# Editing a minibinder against a metal-sulfur cluster assembly factor

The starting design is a 76-residue minibinder with three helices. Modelling finds no settled way for it to sit on its target, a metal-sulfur cluster assembly factor.

Target sequence: MSPSALTKENVEDALTLVFDPEIHVDIVTMGLIYGVEILENKNVKVTMTMTTVACPYAPQLLKDVEEAVKEAGAHEVEIDVVFDPPWKPTPELRAMLGV

Starting binder sequence: GPRSAKTRRMIDYMAEFSRITMDLLRAARGEGPPDVTERDLERAFRRFLDAVEDNPALRRYARRERREVLEALARQ

The predicted pose of the binder on its target:
Amino acid sequence: MSPSALTKENVEDALTLVFDPEIHVDIVTMGLIYGVEILENKNVKVTMTMTTVACPYAPQLLKDVEEAVKEAGAHEVEIDVVFDPPWKPTPELRAMLGV
Amino acid sequence: GPRSAKTRRMIDYMAEFSRITMDLLRAARGEGPPDVTERDLERAFRRFLDAVEDNPALRRYARRERREVLEALARQ
Repeated sequence: MSPSALTKENVEDALTLVFDPEIHVDIVTMGLIYGVEILENKNVKVTMTMTTVACPYAPQLLKDVEEAVKEAGAHEVEIDVVFDPPWKPTPELRAMLGV
Repeated sequence: GPRSAKTRRMIDYMAEFSRITMDLLRAARGEGPPDVTERDLERAFRRFLDAVEDNPALRRYARRERREVLEALARQ
């Protein structure tokens, strides 16, 4: 009902609605989100990775992240894309994929 | 604001760089003539590097992608 609470938890909840375009699993379950920081003035910084550096869908994925965080109530969104540490699937993802 | 502008700039230039690399790689595979040129690749590459000047990982990615495209075109 209320869109007003900007918390790390609410941002992470919003990010569960963003899906990896190749695997079709949400990016939180994928383990792509390394950090969420609520900053001053309702600004938010998301630190995240991608499964490969050569993903042709990365720009759309990043746009989806920005939009989801704004929907959770953020004013400005900063996305910091990192590849260190290298991405590893979470135990939950391994179970879902049978690996 | 300045944080949103930086993120949007990175996303926009990454999208353009990706579009151009994908088209050139498609053409290098013999799947029709390219819609873009190597000059377009160089301009998009430089713009993307400028947008991510403080991100060594993305700069390394951009350089690797550019090299891969040019090598693929040279095998034609």

Every structure and binding outcome here is computed rather than measured. Each design is made by editing the template, meaning the best binder so far, and is then compared with it.

Design 1. The edits are threonine 7 to arginine and methionine 10 to phenylalanine, both in the binder's first helix, where no contacts can yet be assigned. Predicted binding with this pair worsens. The binder still has no reliable placement, so contacts cannot explain the difference. The starting design remains the template.

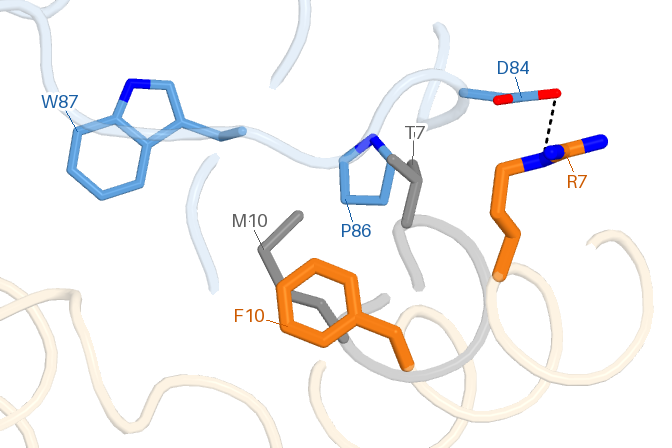
Threonine 7 to arginine and methionine 10 to phenylalanine near target Asp84, Pro86 and Trp87, with the old binder laid onto the new pose (old side chains gray, new ones orange, target residues blue). In every panel, a dashed line is a polar contact in that particular model; some don't hold up in repeat predictions, and the text doesn't count them.

Design 2. The third helix takes tyrosine 61 to glutamate and arginine 63 to glutamate; neither old residue has a defined partner. The predicted consequence is strengthened binding, and this becomes the template. The binder now settles into place, with Glu61 against target Val53 and Phe83, while its Glu63 makes no lasting contact. Removing a bulky ring may let the helix fit, or the added negative charge may matter; the edits are not separated.

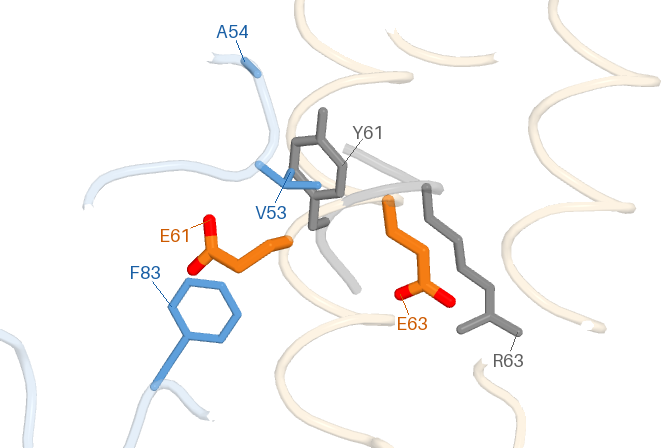
Tyrosine 61 to glutamate and arginine 63 to glutamate, with target Val53, Ala54 and Phe83.

Design 3. This design combines lysine 6 to leucine with isoleucine 11 to tyrosine. Binder Lys6 forms a salt bridge with target Glu78, and Ile11 rests on the target helix at Pro59, Leu62 and Lys63. In the prediction, the binder badly underperforms the template, which stays. It loses its defined position, plausibly because a charge pair is gone or because tyrosine is too large for the site.

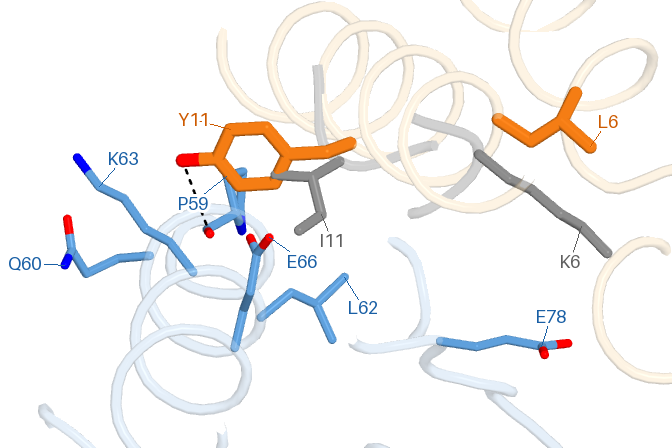
Isoleucine 11 to tyrosine and lysine 6 to leucine, with target Pro59, Leu62, Lys63 and Glu78.

Design 4. The edits are proline 2 to histidine, threonine 7 to histidine and glutamate 61 to isoleucine. Binder Pro2 grazes target Glu76, Thr7 hydrogen-bonds to the target backbone at Val77 and Ile79, and Glu61 lies against target Val53 and Phe83. Introduced together, the edits severely impair modelled binding and are dropped. No dependable pose remains. A histidine ring may fit poorly where threonine meets the target strand, though either other edit could be responsible.

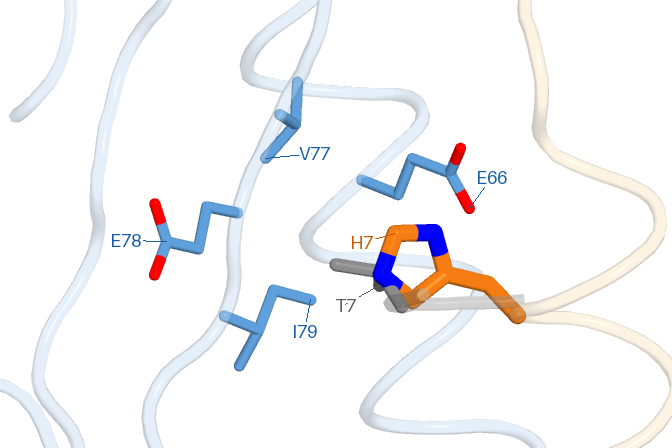
Threonine 7 to histidine, with target Glu66, Val77, Glu78 and Ile79.

Design 5. Next come methionine 22 to glutamine and glutamate 65 to threonine. The old residues touch a target loop, at Pro56 and Ala54 respectively. The computed change in binding is an increase, and both edits enter the template. Both contacts persist, and binder Gln22 adds a hydrogen bond to the backbone of target Ala54. Binder Arg8 also no longer sits close to the like-charged target Lys70. The new bond and the eased repulsion may both contribute.

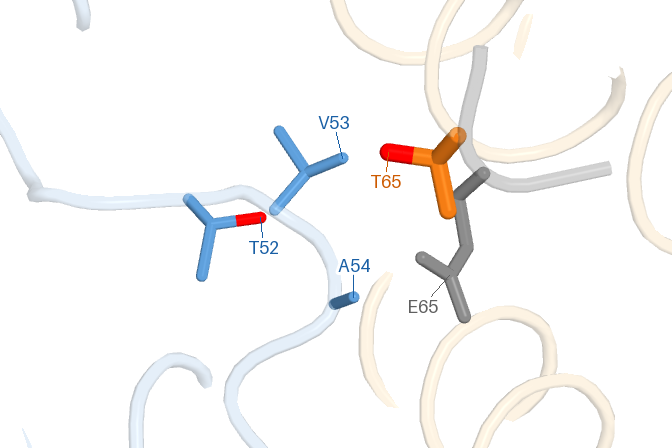
Glutamate 65 to threonine, with target Thr52, Val53 and Ala54.

Design 6. The edits are alanine 15 to isoleucine, glutamine 22 to histidine and leucine 58 to proline. Binder Ala15 touches target Pro59, Gln22 bonds to target Ala54, and Leu58 covers target Val81 and Phe83. This variant is expected to bind far less avidly than the template and is set aside. Its placement is uncertain. Proline may disrupt the third helix, and isoleucine may crowd a spot that accommodates alanine.

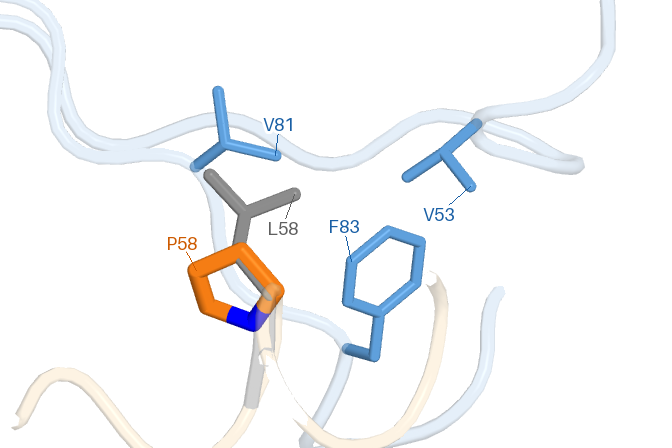
Leucine 58 to proline, overlaid on the template's pose, with target Val53, Val81 and Phe83.

Design 7. This design carries glycine 1 to histidine, asparagine 55 to arginine and arginine 60 to leucine. Binder Gly1 and Arg60 only brush target Glu76 and Asp84 respectively, while Asn55 hydrogen-bonds to the backbone of target Val81. Predicted binding with these edits worsens sharply, so the template stands. No clear pose emerges. One possibility is that the long, charged arginine cannot reproduce the short amide's bond to the strand.

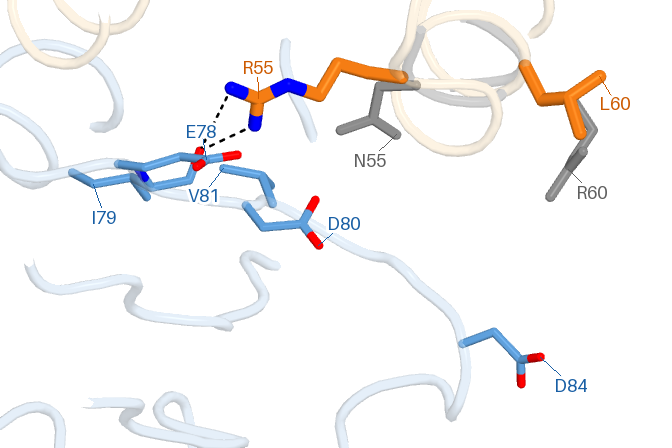
Asparagine 55 to arginine and arginine 60 to leucine, with target Ile79, Asp80, Val81 and Asp84.

Design 8. The edits are glycine 1 to serine, arginine 46 to alanine and glutamate 61 to tyrosine. Binder Gly1 skims target Glu76, Arg46 has no regular partner, and Glu61 meets target Val53 and Phe83. The modelled consequence is greatly weakened binding, and nothing is kept. The binder is again unplaced, as in the earlier designs bearing Tyr61. That casts suspicion on the ring without isolating it.

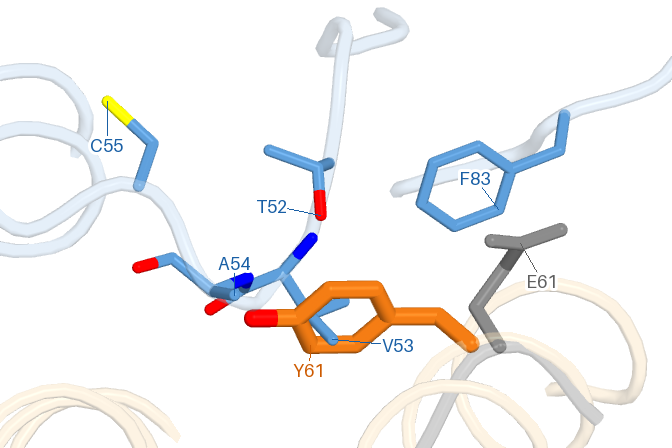
Glutamate 61 to tyrosine, overlaid on the template's pose, with target Val53, Ala54 and Phe83.

Design 9. The first helix takes proline 2 to asparagine, serine 4 to asparagine and serine 18 to valine. Binder Pro2 grazes target Glu76, to which the binder's Ser4 backbone also bonds, and Ser18 hydrogen-bonds to the target backbone at Ala54 and Cys55. As computed, the binder underperforms the template and is discarded. Its Asn2 and Asn4 bond to target Glu76 and Val77, and its Val18 touches target Pro56 and Pro59. Valine has no hydroxyl, however, and binder Thr7 also loses its bond to target Ile79. The lost hydrogen bonds may outweigh the new contacts.

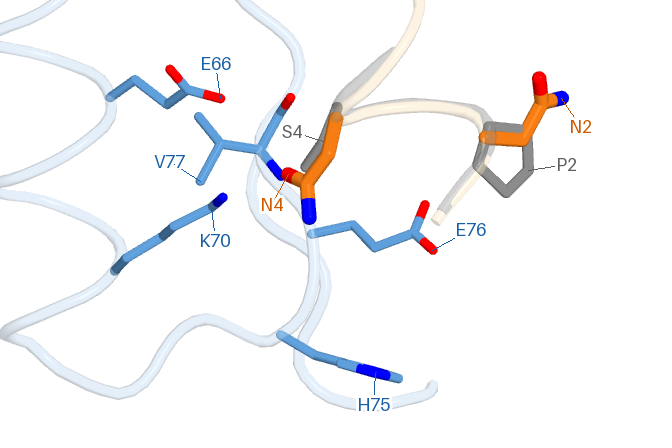
Serine 4 to asparagine and proline 2 to asparagine, with target His75, Glu76 and Val77.

Design 10. The edits are methionine 10 to glutamate, alanine 57 to leucine and glutamate 61 to leucine. Binder Met10 lies on target Ile79 and Val81, Ala57 just reaches target Val82 and Phe83, and Glu61 contacts target Val53 and Phe83. In this binder, the combination greatly impairs predicted binding, leaving the template unchanged. The pose becomes unresolved. Placing a charge against two nonpolar strand residues could be costly, although the leucines may also interfere.

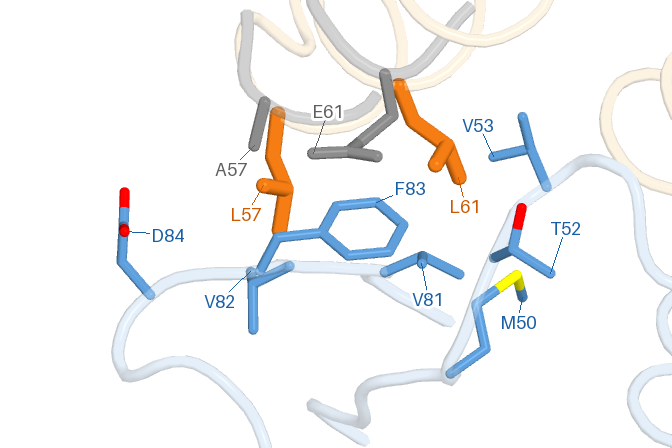
Glutamate 61 to leucine and alanine 57 to leucine, overlaid on the template's pose, with target Val53, Val81, Val82 and Phe83.

Design 11. This design combines threonine 7 to leucine, serine 18 to proline and asparagine 55 to glutamine. Each old residue hydrogen-bonds to the target backbone: Thr7 at Val77 and Ile79, Ser18 at Ala54 and Cys55, and Asn55 at Val81. The predicted change in binding is a large decrease, and the template is retained. There is no trustworthy pose to inspect. Proline is a reasonable suspect, since it removes a hydroxyl and tends to bend a helix.

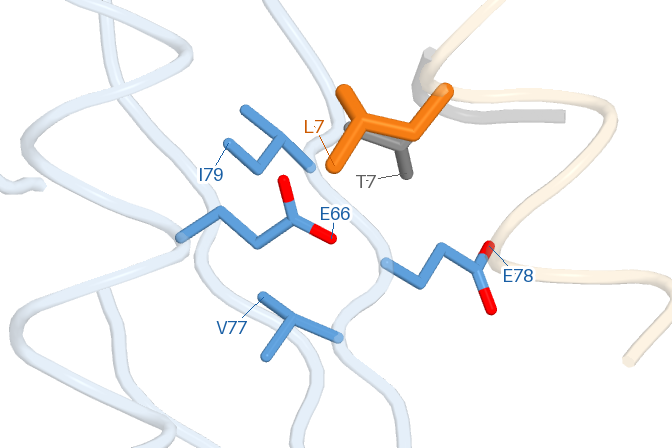
Threonine 7 to leucine, with target Glu66, Val77, Glu78 and Ile79.

Design 12. Threonine 7 to leucine and asparagine 55 to glutamine now come with phenylalanine 45 to histidine. Binder Thr7 and Asn55 bond to the target strand as before, while Phe45 has no consistent contact. This variant is predicted to bind more avidly than the template and replaces it. Binder Leu7 nestles against target Glu66 and Ile79, Gln55 bonds to the target backbone at both Ile79 and Val81, and His45 stays off the interface. Binder Met14 gains contact with target Val53 and Ala58, though Arg8 loses a salt bridge to target Glu66. Better packing and a longer amide may explain the gain, and the comparison points to proline as the problem in design 11.

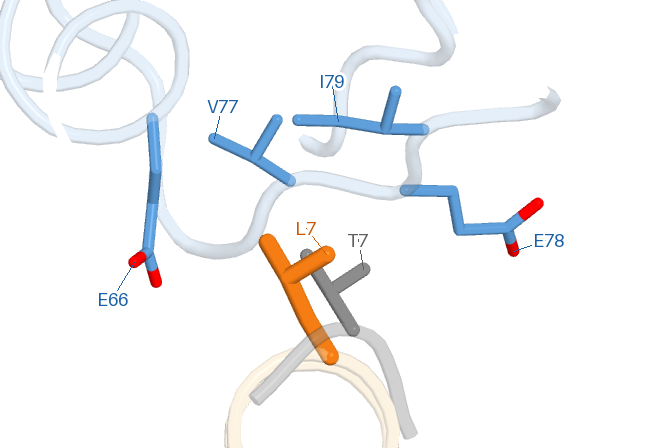
Threonine 7 to leucine, beside target Glu66, Val77, Glu78 and Ile79.

Design 13. The edits are isoleucine 11 to leucine, phenylalanine 48 to methionine and alanine 57 to lysine. Binder Ile11 sits on target Pro59, Leu62 and Lys63, Phe48 presses on target Val53, and Ala57 lightly meets target Val81, Val82 and Phe83. Computed binding with this set worsens greatly, and the edits are dropped. The binder finds no settled position. Two edits preserve nonpolar character, so exact shape may matter, or the lysine may simply not fit.

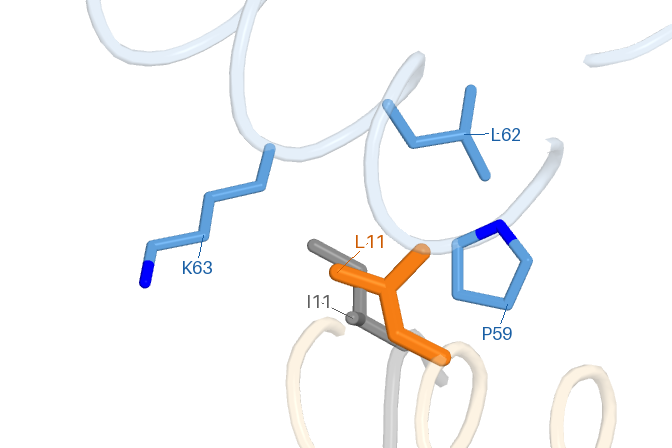
Isoleucine 11 to leucine, with target Pro59, Leu62 and Lys63.

Design 14. Here the edits are leucine 7 to glutamate and phenylalanine 17 to threonine. Binder Leu7 touches target Glu66 and Ile79, and Phe17 leans on target Val53. The expected consequence is much weaker binding, so the template stays. The model gives no reliable arrangement. Glutamate could be repelled by target Glu66, while the small threonine could leave target Val53 less covered.

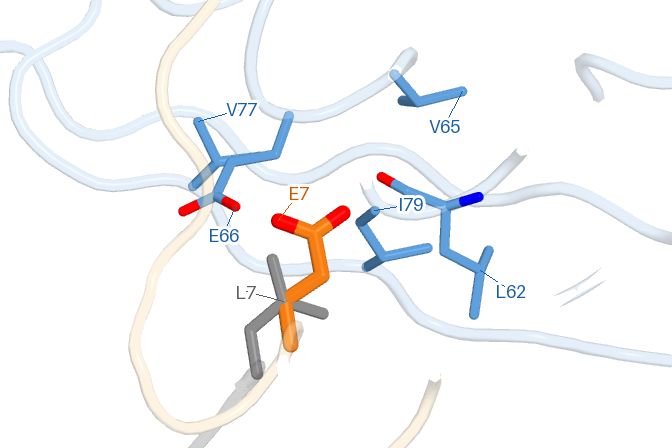
Leucine 7 to glutamate, overlaid on the template's pose, with target Leu62, Glu66, Val77 and Ile79.

Design 15. This design pairs leucine 7 to arginine with isoleucine 11 to proline. The old side chains span the target from Ile79 and Glu66 to Pro59, Leu62 and Lys63. In the prediction, the binder falls far short of the template and is not kept. It has no clear placement. Arginine might in principle pair with target Glu66, but any benefit could be overwhelmed by lost nonpolar packing and a proline within the helix.

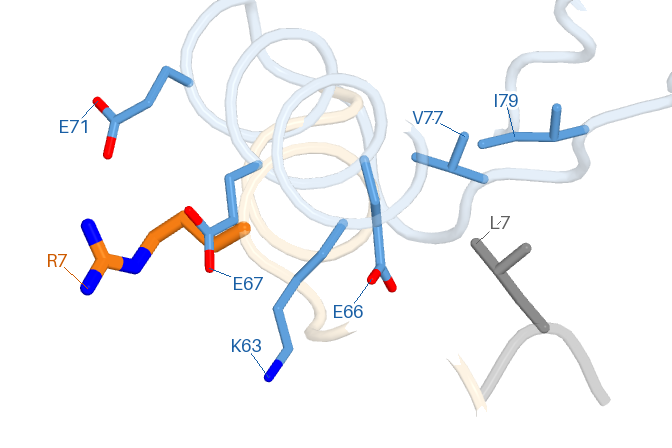
Leucine 7 to arginine, overlaid on the template's pose, with target Lys63, Glu66, Val77 and Ile79.

Design 16. The edits are tyrosine 13 to glutamate, threonine 21 to valine and glutamate 53 to arginine. Binder Tyr13 and Glu53 have no persistent target contact, and Thr21 only brushes target Ala54. Introduced together, the edits improve predicted binding and are carried forward. Binder Val21 now rests against target Ala54, while the other two positions remain out of contact. Exchanging a hydroxyl for a methyl plausibly suits alanine's nonpolar side chain. Valine cannot take sole credit, though, and binder Met14 and Thr65 lose contact with target Pro59 and Val53 respectively.

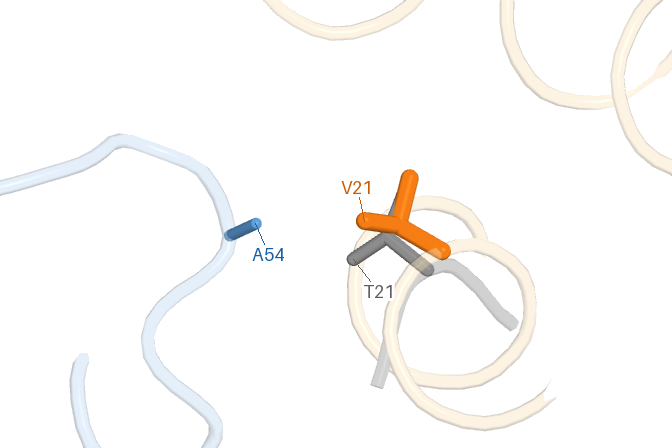
Threonine 21 to valine, with target Ala54.

Design 17. This design carries glycine 1 to tryptophan, glutamine 55 to glutamate and leucine 58 to tyrosine. The binder's Gly1 backbone bonds to target Glu76, Gln55 bonds to target Ile79 and Val81, and Leu58 sits among target Val53, Val81 and Phe83. The modelled change in binding is a steep decrease, and the template stands. No firm pose is found. Charged glutamate cannot donate hydrogen bonds to backbone carbonyls as glutamine can, which may matter, and either aromatic residue may be too bulky.

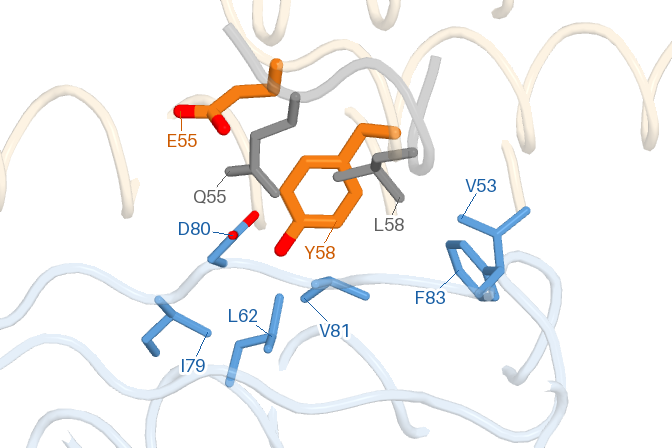
Leucine 58 to tyrosine and glutamine 55 to glutamate, with target Val53, Ile79, Val81 and Phe83.

Design 18. The edits are serine 18 to proline and aspartate 23 to asparagine. Binder Ser18 hydrogen-bonds to the target backbone at Ala54 and Cys55, while Asp23 has no stable partner. This variant is expected to bind far less avidly than the template and is discarded. Binder Pro18 still touches target Ala54, but the serine's bonds vanish. Binder Gly1 and Ser4 also lose bonds to target Glu76, and Met14 leaves target Val53. These changes along the first helix suggest that proline disturbs its seating, in keeping with design 11.

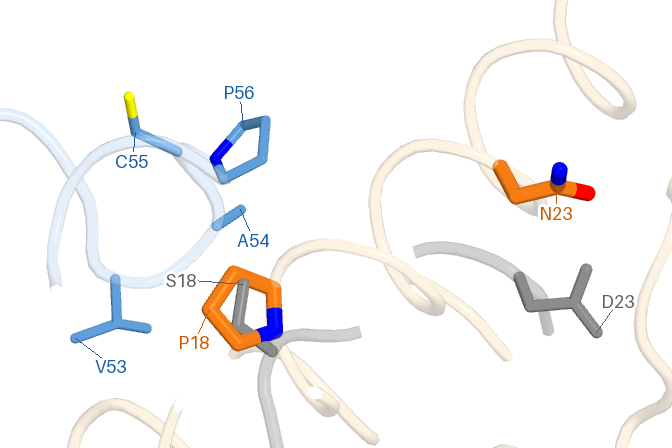
Serine 18 to proline and aspartate 23 to asparagine, with target Val53, Ala54, Cys55 and Pro56.

The best binder overall is design 16, which also carries the edits of designs 2, 5 and 12. It has a confidently modelled interface and is predicted to bind far better than the starting design.

Final binder sequence: GPRSAKLRRMIDEMAEFSRIVQDLLRAARGEGPPDVTERDLERAHRRFLDAVRDQPALRREAERTRREVLEALARQ

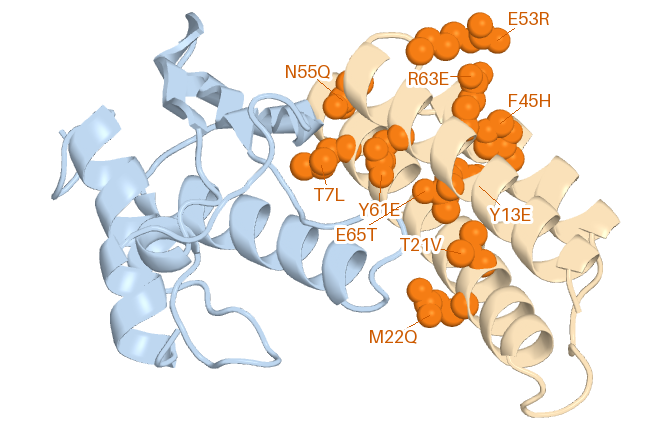
The whole final complex, with the target pale blue, the binder pale orange and the side chains that differ from the start as orange spheres.

The predictions favor a binder that covers the target's nonpolar patch with closely fitting side chains. On the binder's first helix, Leu7 meets target Glu66 and Ile79, Ile11 meets target Pro59, Leu62 and Lys63, and Met14 meets target Met50, Val53, Ala58 and Leu62. The binder's smaller Ala15 and Val21 fit against target Pro59 and Ala54. Binder Phe48, Leu58 and Glu61 close around target Val53, with the latter two also reaching target Phe83. Glutamate is the favored residue at binder position 61 despite those nonpolar neighbors, a preference the contacts do not explain.

Around this patch, the predictions favor neutral polar side chains that hydrogen-bond to the target backbone: serine at binder position 18 and glutamine at 22 for the loop at Ala54 and Cys55, and glutamine at 55 for the strand at Ile79 and Val81. At the binder's amino terminus, Gly1, Arg3 and Ser4 bond to target Glu76, and Arg3 pairs with target Glu78.

The predictions disfavor new prolines within the contacting helices, most clearly at binder position 18. Designs also fare poorly when they put a charge at binder position 7, 10 or 55, place tyrosine at 11, 58 or 61, or enlarge Ala15 or Ala57. Because these edits always come with others, each is a caution rather than a separately established rule.